# Nanobody design against a gammaproteobacterial DUF718 protein

The target is a DUF718 domain-containing protein from Gammaproteobacteria.

Target sequence: MPHMNIVKFHVNPDNIDNFLDAFKNATLNQGQISAKLVQIAENKFCSIGLWESQSAMDEAMDDMISFLDTIRHMLITISEELGVTDPASGPVLIEHN

Starting nanobody, numbered sequentially along the chain: EVQLVESGGGTVQPGGSLRLSCEVSGTISSISSYGWDRQAPGKQRELVATIGRRGSIYYADSVKGRFAISRDKDKNTVYLEMNNLKPEDTAVYYCDVLRYSNGNLVGIISWGQGTQVTVSS

Co-folded model of the target and the binder:
């Protein structure tokens, strides 16, 4: 069953270009079908990944965290509960083509 | 939960050197990166250097070429070697860790109590 993950970021305005460059240079993980980066406000972004399965995404977790380490210095704290990332994920229940 | 214990702060003359240490204990397997922050009087906390579990390194422009971050995995200790210190490096230096709990992408930063570095002419 296809699976999607979403991560929202609050990016330091001084680092927006570097943030975009990091995502431009990133490559898809094993089992990742596609990835998109969406700007949802001036300094807020949402990454959206589509995966073959939840297990494919889980197997890539360490690689995703390692990527997040490379952009760590570009991020602003979102809240005490979330820290620097606001994630969500789940199975794709309905798809329209 | 993690515990962070900094040491190695002190007073030095301009051009001097110090080595900060941070001993890390607790839920270490969840830590993705380590860092050093600093806060000078009347200023906001500033990220100075980071080192990721896979070795990615960042330095703030103000310290690049003068400071070096490193890790000893066996001792669970993070170091900041500070060379050619300047009066503007005077601050409280905090060790930090970024961790992801329970295998999710919620990234939480925790800081230590801090160690004072004073560079006086």
């Amino acid at each position: 069953m296809p699976h999607m993950n979403i991560v929202k970021f609050h990016v330091n305005p001084d680092n927006i270009d570097n943030f975009l460059d990091a995502f431009k240079n990133a490559t898809l993980n094993q089992g990742q079908i596609s990835a998109k980066l969406v700007q949802i406000a001036e300094n807020k972004f949402c990454s959206i990944g589509l995966w073959e399965s939840q297990s494919a995404m889980d197997e890539a977790m360490d690689d995703m965290i390692s990527f997040l380490d490379t952009i760590r210095h570009m991020l602003i704290t979102i809240s005490e509960e979330l820290g620097v990332t606001d994630p969500a994920s789940g199975p794709v229940l309905i798809e329209h083509n | 939960e993690v515990q962070l214990v900094e040491s190695g702060g002190g007073t030095v003359q301009p051009g001097g050197s110090l080595r900060l240490s941070c001993e890390v204990s607790g839920t270490i397997s969840s830590i993705s990166s380590y860092g050093w922050d600093r806060q000078a009087p009347g200023k906001q906390r500033e990220l100075v250097a980071t080192i990721g579990r896979r070795g990615s390194i960042y330095y703030a422009d103000s310290v690049k070429g003068r400071f070096a971050i490193s890790r000893d995995k066996d001792k669970n200790t993070v170091y900041l070697e500070m060379n050619n210190l300047k009066p503007e490096d005077t601050a409280v230096y905090y060790c930090d860790v970024l961790r992801y709990s329970n295998g999710n992408l919620v990234g939480i930063i925790s800081w230590g109590q801090g160690t004072q570095v004073t560079v006086s002419s």

All structures and binding changes here are a computational model's predictions about the interface, not measurements.

## 1. Positions 50 and 98

The first variant has tyrosine in place of Thr50 in CDR2 and tryptophan in place of Leu98 in CDR3. Both original residues rest against the target's Arg72. Computed binding goes down, so the starting design remains the template.

Tyr50 hydrogen-bonds to the target's His73 and Asp69 backbone, and Trp98 reaches the target's Val84, while the nanobody's Ile108 leaves the target's Leu82. Despite the added contacts, two large rings may crowd Arg72.

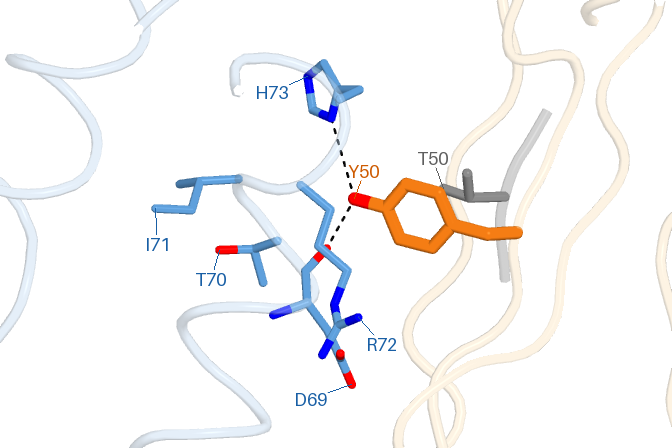
Tyrosine in place of Thr50 near target residues Asp69 to His73, with the old side chain gray, the new one orange and the target's residues blue. The close-ups each come from a single predicted structure, whose polar contacts are dashed; the description keeps to bonds found in a majority of the models.

## 2. Positions 105 and 107

Asparagine replaces both Leu105 and Gly107 in CDR3. The leucine lies against the target's Met61, Ile65 and Pro87, and the glycine's backbone hydrogen-bonds to the target's Val84 and Thr85. The calculation strongly disfavors the pair.

No reliable complex emerges. A polar amide probably suits the leucine's greasy site poorly, and a side chain at 107 may obstruct the backbone pairing.

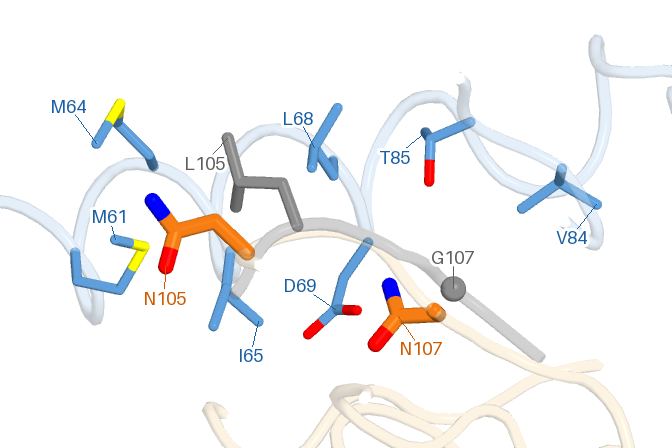
Asparagines at 105 and 107, laid onto the template's pose near the target's Met61, Ile65, Val84 and Thr85.

## 3. Positions 32 and 50

Here threonine stands in place of Ser32, a CDR1 residue hydrogen-bonded to the target's Asp69, and arginine in place of Thr50, beside the target's Arg72. Predicted affinity falls sharply.

The model cannot place this nanobody with confidence. Repulsion between the two arginines is plausible, though the extra methyl at 32 could also interfere.

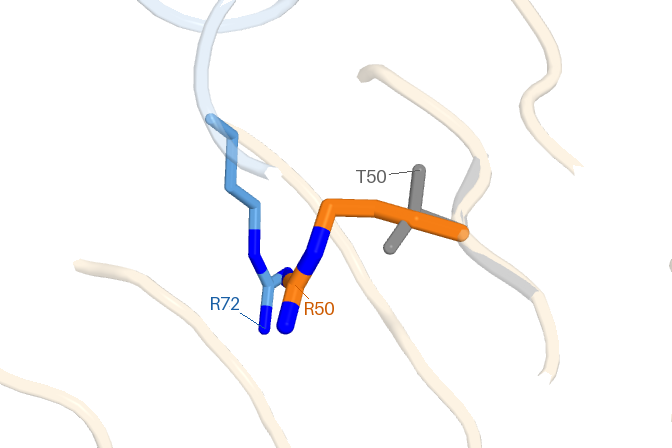
Arginine in place of Thr50, laid onto the template's pose beside the target's Arg72.

## 4. Positions 96 and 107

This variant takes glutamine in place of Asp96, the CDR3 salt-bridge partner of the target's Arg72, and aspartate in place of Gly107, which lies along the target's Val84 and Thr85. The predicted effect is strongly negative.

The binding mode becomes uncertain. Glutamine cannot balance the arginine's charge, and aspartate adds charge and bulk where two backbones meet; either could be responsible.

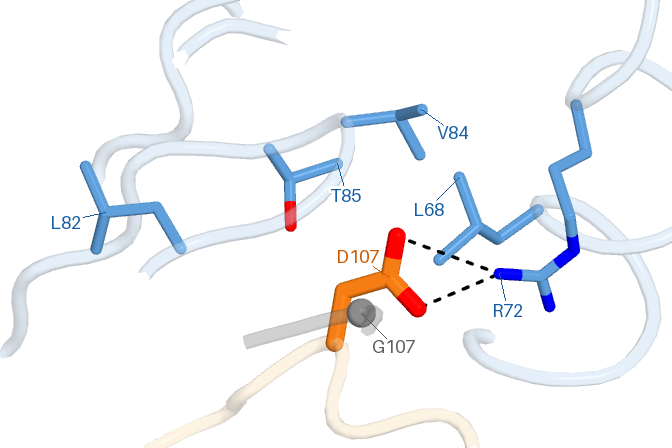
Aspartate in place of Gly107, with the target's Leu68, Arg72, Leu82, Val84 and Thr85.

## 5. Positions 100 and 107

Tryptophan goes in place of Tyr100, which covers the target's Ile65 and Leu68 from CDR3, and histidine in place of the backbone-paired Gly107. Computed binding drops steeply.

Again there is no dependable pose. Tryptophan preserves aromatic character, so suspicion falls more on histidine at the close backbone contact, although neither is tested alone.

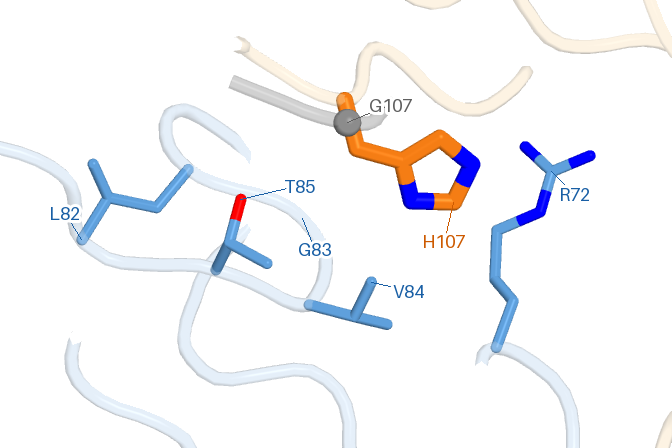
Histidine in place of Gly107, with the target's Arg72 and Leu82 to Thr85.

## 6. Positions 34 and 98

The mutations are glutamine in place of Tyr34 in CDR1, which only grazes the target's Arg72, and phenylalanine in place of Leu98, which leans on it. Together they are predicted to diminish binding greatly.

Gln34 remains marginal. Phe98, like the earlier tryptophan, touches both Arg72 and Val84 on the target, and the nanobody's Ile108 again leaves Leu82. The contacts hardly explain so large a loss; a ring may fit poorly at 98, or Tyr34 may support the nanobody's own loops.

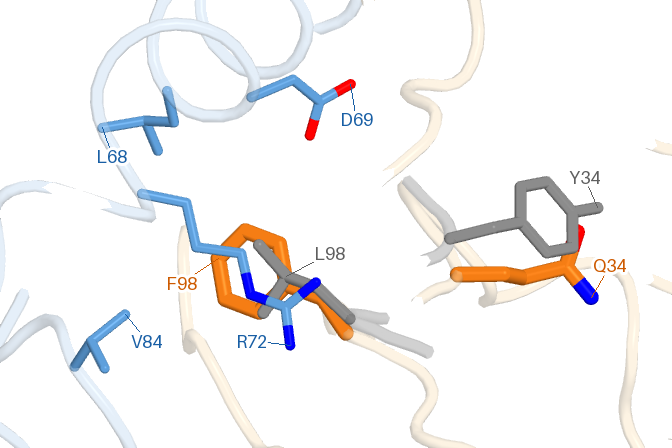
Phenylalanine at 98 and glutamine at 34, with the target's Leu68, Asp69, Arg72 and Val84.

## 7. Positions 33 and 54

Proline replaces Ser33, which hydrogen-bonds to the target's Arg72, and lysine replaces Arg54 in CDR2, which engages the target's Asp63 by a salt bridge and Ser66 by a hydrogen bond. This combination is heavily disfavored by the calculation.

Its position on the target is unresolved. Proline removes a hydroxyl and constrains CDR1, while lysine keeps the charge but may not bridge both partners as arginine does.

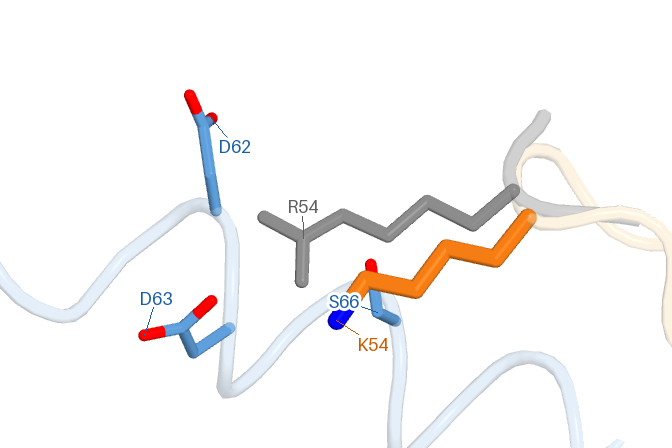
Lysine in place of Arg54, laid onto the template's pose near the target's Asp62, Asp63 and Ser66.

## 8. Positions 33 and 105

Arginine is introduced in place of both Ser33, a partner of the target's Arg72, and Leu105, which sits among the target's Met61, Ile65 and Pro87. Predicted affinity falls a long way.

The model finds no convincing arrangement. One new positive charge would approach Arg72 and the other a hydrophobic patch, both presumably costly.

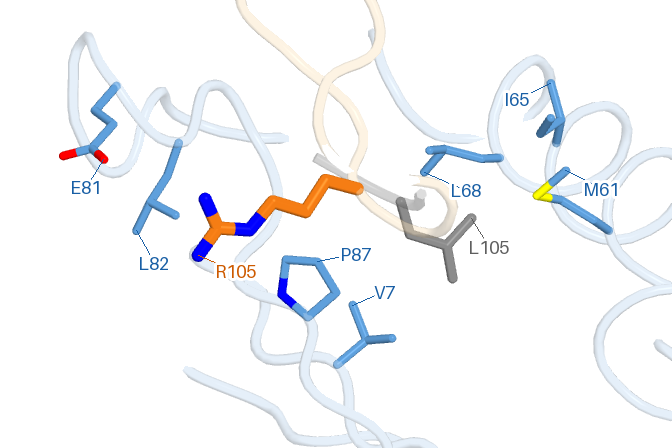
Arginine in place of Leu105, with target residues including Val7, Met61, Ile65, Leu68 and Pro87.

## 9. Positions 105 and 107

Isoleucine now stands in place of Leu105 on the target's hydrophobic patch, with alanine in place of Gly107 along the target's Val84 and Thr85. The predicted effect is large and negative.

Even these conservative mutations leave no trustworthy pose, suggesting that this stretch needs an exact fit. Every Gly107 replacement so far has had this result, but always with a second mutation, and isoleucine's branching near the backbone may matter too.

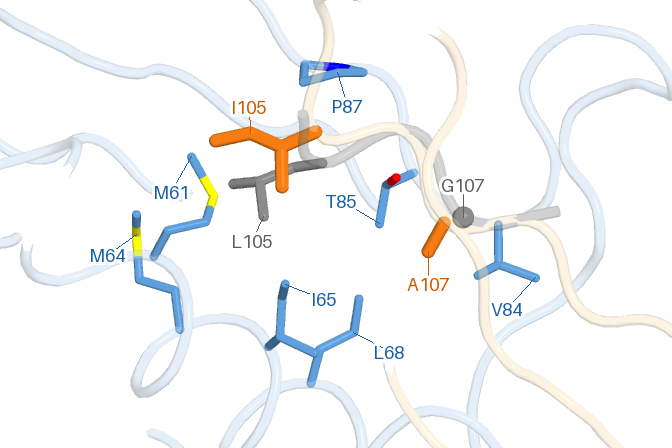
Isoleucine at 105 and alanine at 107, with target residues including Met61, Ile65, Val84 and Thr85.

## 10. Positions 103 and 106

This CDR3 variant has asparagine in place of Gly103, which just brushes the target's Met61, and arginine in place of Val106, which contacts the target's Leu82 and Pro87. Computed binding goes up, and the variant becomes the template.

Arg106 retains those contacts and adds a salt bridge to the target's Asp86 and a hydrogen bond to the Leu82 backbone. The nanobody's Leu105 gains the target's Val7, although Ile108 loosens from Leu82. Asn103 stays peripheral, so the arginine's charge pairing is the likelier explanation, without being isolated.

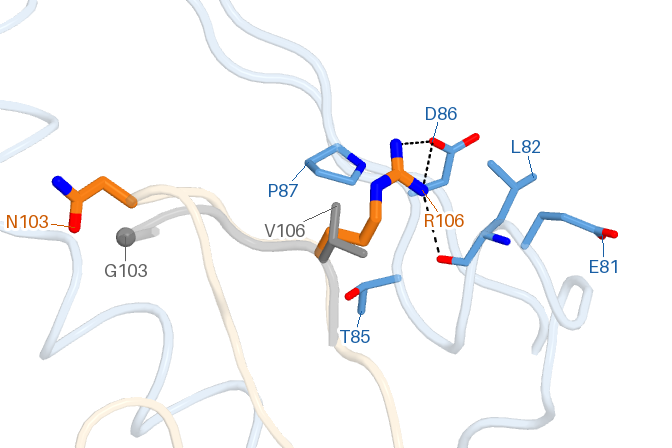
Arginine at 106 and asparagine at 103, with the target's Glu81, Leu82, Thr85, Asp86 and Pro87.

## 11. Positions 50 and 100

On the new template, glutamine replaces Thr50, next to the target's Arg72, and isoleucine replaces Tyr100, over the target's Ile65 and Leu68. The pair is predicted to diminish binding.

Both keep those neighbors, and Gln50 bonds to the target's Asp69 backbone. Other contacts shift, with the nanobody's Ser33 losing its bond to Arg72 and Leu105 leaving Pro87. The longer glutamine may unsettle Arg72, or isoleucine may cover the helix less well.

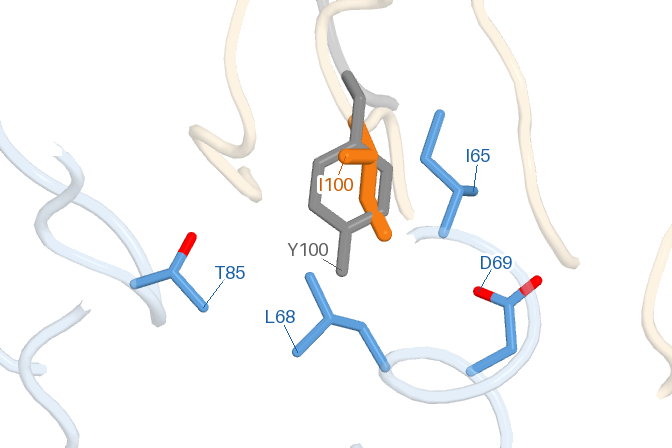
Isoleucine in place of Tyr100, with the target's Ile65, Leu68, Asp69 and Thr85.

## 12. Positions 56 and 58

In CDR2, glycine goes in place of Ser56, which skims the target's Asp69 and Thr70, and leucine in place of Tyr58, which lies against the target's His73. The calculation disfavors this variant by a wide margin.

Gly56 makes no consistent contact, and Leu58 meets the target's Thr70 instead of His73. The nanobody's Arg54 also fits less closely against Asp63 and Ser66, and Arg106 loses its bond to Leu82. Losing the ring contact and making CDR2 more flexible could both contribute.

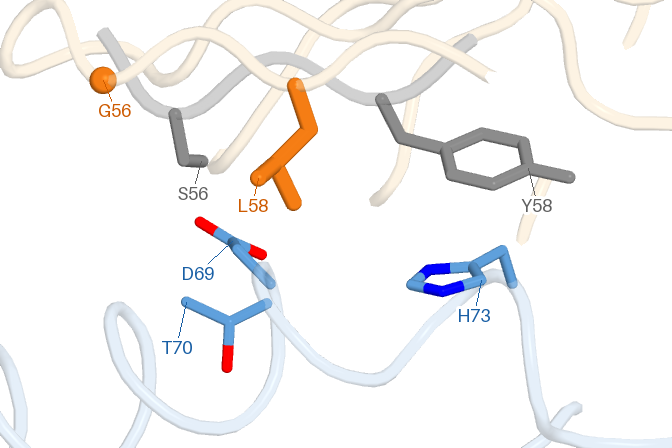
Leucine at 58 and glycine at 56, with the target's Asp69, Thr70 and His73.

## 13. Positions 50 and 100

Glutamate takes the place of Thr50 by the target's Arg72, and methionine that of Tyr100 on the target's Ile65 and Leu68. Computed binding goes down substantially.

Glu50 touches Arg72 without forming a salt bridge, and Met100 keeps only Ile65. The nanobody's Arg106 loses its Asp86 salt bridge while gaining a bond to the target's Glu81 backbone. An opposite charge nearby apparently guarantees little, and methionine may be too narrow to replace the ring.

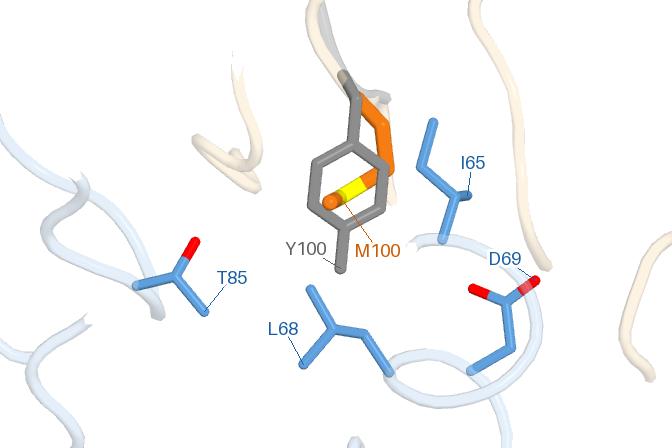
Methionine in place of Tyr100, with the target's Ile65, Leu68, Asp69 and Thr85.

## 14. Positions 33 and 96

This variant carries threonine in place of Ser33 and glycine in place of Asp96, altering a hydrogen-bond partner and a salt-bridge partner of the target's Arg72. Predicted affinity falls.

Thr33 switches to the target's Asp69, Gly96 has no lasting contact, and the nanobody's Thr50 leaves Arg72. A salt bridge from its Arg53 to the target's Asp62 reappears, but probably cannot offset the dismantled site around Arg72.

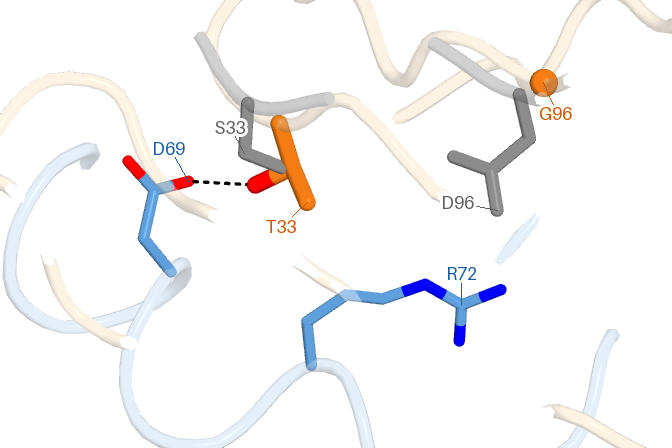
Threonine at 33 and glycine at 96, with the target's Asp69 and Arg72.

## 15. Positions 30 and 108

Glycine replaces Ser30 in CDR1, which has no regular target contact, and phenylalanine replaces Ile108 in CDR3, now only glancing off the target's Glu81, Leu82 and Gly83. The pair is predicted to boost binding and is carried forward as the template.

Phe108 settles against that loop, while Gly30 stays clear of the target. The nanobody's Arg106 nestles against Asp86, and Arg53 regains its salt bridge to Asp62. The ring probably fills space that isoleucine left open, although an indirect effect of glycine remains possible.

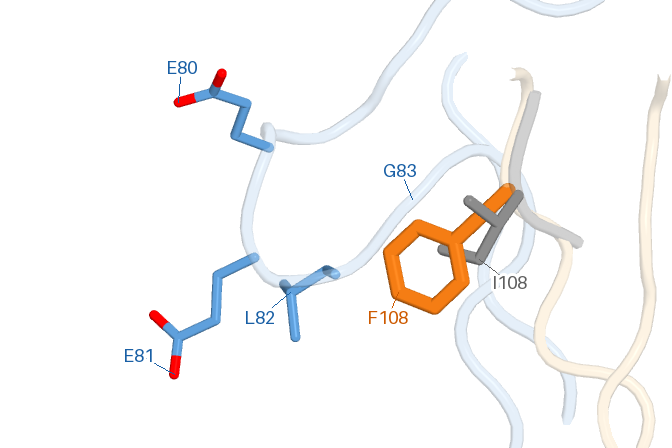
Phenylalanine in place of Ile108, with the target's Glu80 to Gly83.

## 16. Positions 96 and 98

Glutamate stands in place of Asp96, which pairs with the target's Arg72, and glycine in place of Leu98, which flanks it. The predicted effect is sharply negative.

Glu96 preserves the salt bridge, but Gly98 offers no contact. The nanobody's Thr50 leaves Arg72, Leu105 leaves Ile65, and Arg106 loses its bond to Leu82. Charge pairing alone seems insufficient: removing the leucine may open a cavity, and the longer acid may shift the fit.

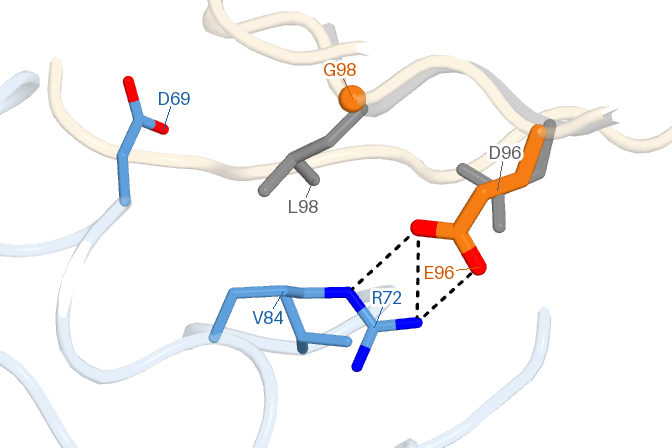
Glutamate at 96 and glycine at 98, with the target's Asp69, Arg72 and Val84.

## 17. Positions 55 and 56

Aspartate goes in place of both Gly55, which stays off the target, and Ser56, at the edge of the target's Asp69 and Thr70. Computed binding is essentially unchanged, and the template is kept.

Asp55 remains out of contact, Asp56 rests on Thr70, and the nanobody's Arg53 gains contacts with the target's Ile65, Ser66 and Asp69. These positions may be exposed enough to tolerate charge without benefiting from it.

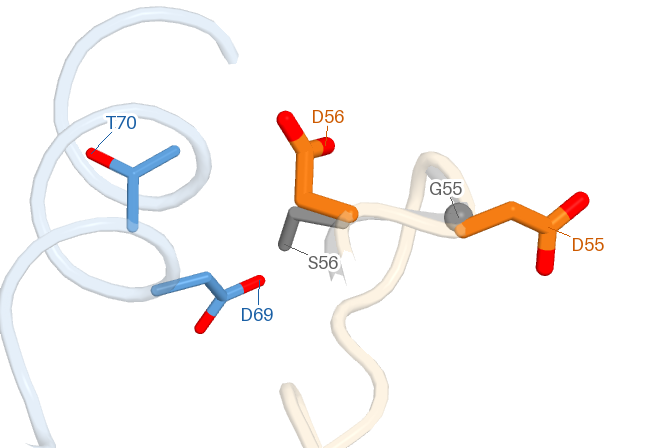
Aspartates at 55 and 56, with the target's Asp69 and Thr70.

## What the target wants from a binder

The best design is variant 15, which differs from the start by Gly30, Asn103, Arg106 and Phe108. Its modelled interface is confident, and its predicted binding is far better than the starting nanobody's.

Final sequence: EVQLVESGGGTVQPGGSLRLSCEVSGTISGISSYGWDRQAPGKQRELVATIGRRGSIYYADSVKGRFAISRDKDKNTVYLEMNNLKPEDTAVYYCDVLRYSNNNLRGFISWGQGTQVTVSS

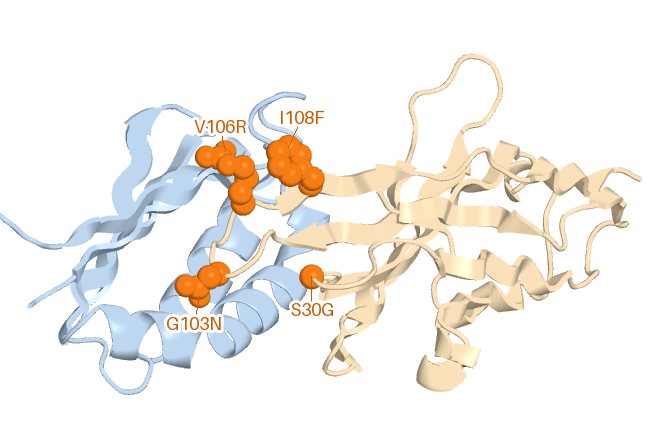
The final complex, with the target pale blue, the nanobody pale orange and side chains that differ from the start as orange spheres.

Since all mutations came in pairs, preferences at single positions are inferences. The predictions favor a close-fitting site around the target's Arg72, built from the nanobody's small polar Ser33 and Thr50, acidic Asp96 and aliphatic Leu98. Along the same helical face, they favor keeping Arg53 and Arg54 opposite the target's Asp62 and Asp63, Ser32 at its Asp69, and aromatic Tyr58 and Tyr100 over its His73 and its Ile65 and Leu68, respectively.

In CDR3, they favor Leu105 in the hydrophobic patch around the target's Met61, Ile65 and Pro87, and Gly107 pairing with its Val84 and Thr85. The computed gains come with a long, positive side chain at 106 reaching the target's Asp86 and an aromatic ring at 108 against its Glu81 to Gly83 loop.

The calculations argue against a side chain at 107, replacing Leu105, enlarging Thr50, putting a ring or glycine at 98, and adding positive charge or removing the acid beside the target's Arg72. Extra contacts do not reliably raise predicted affinity; the favored variants leave this core intact and strengthen its edge.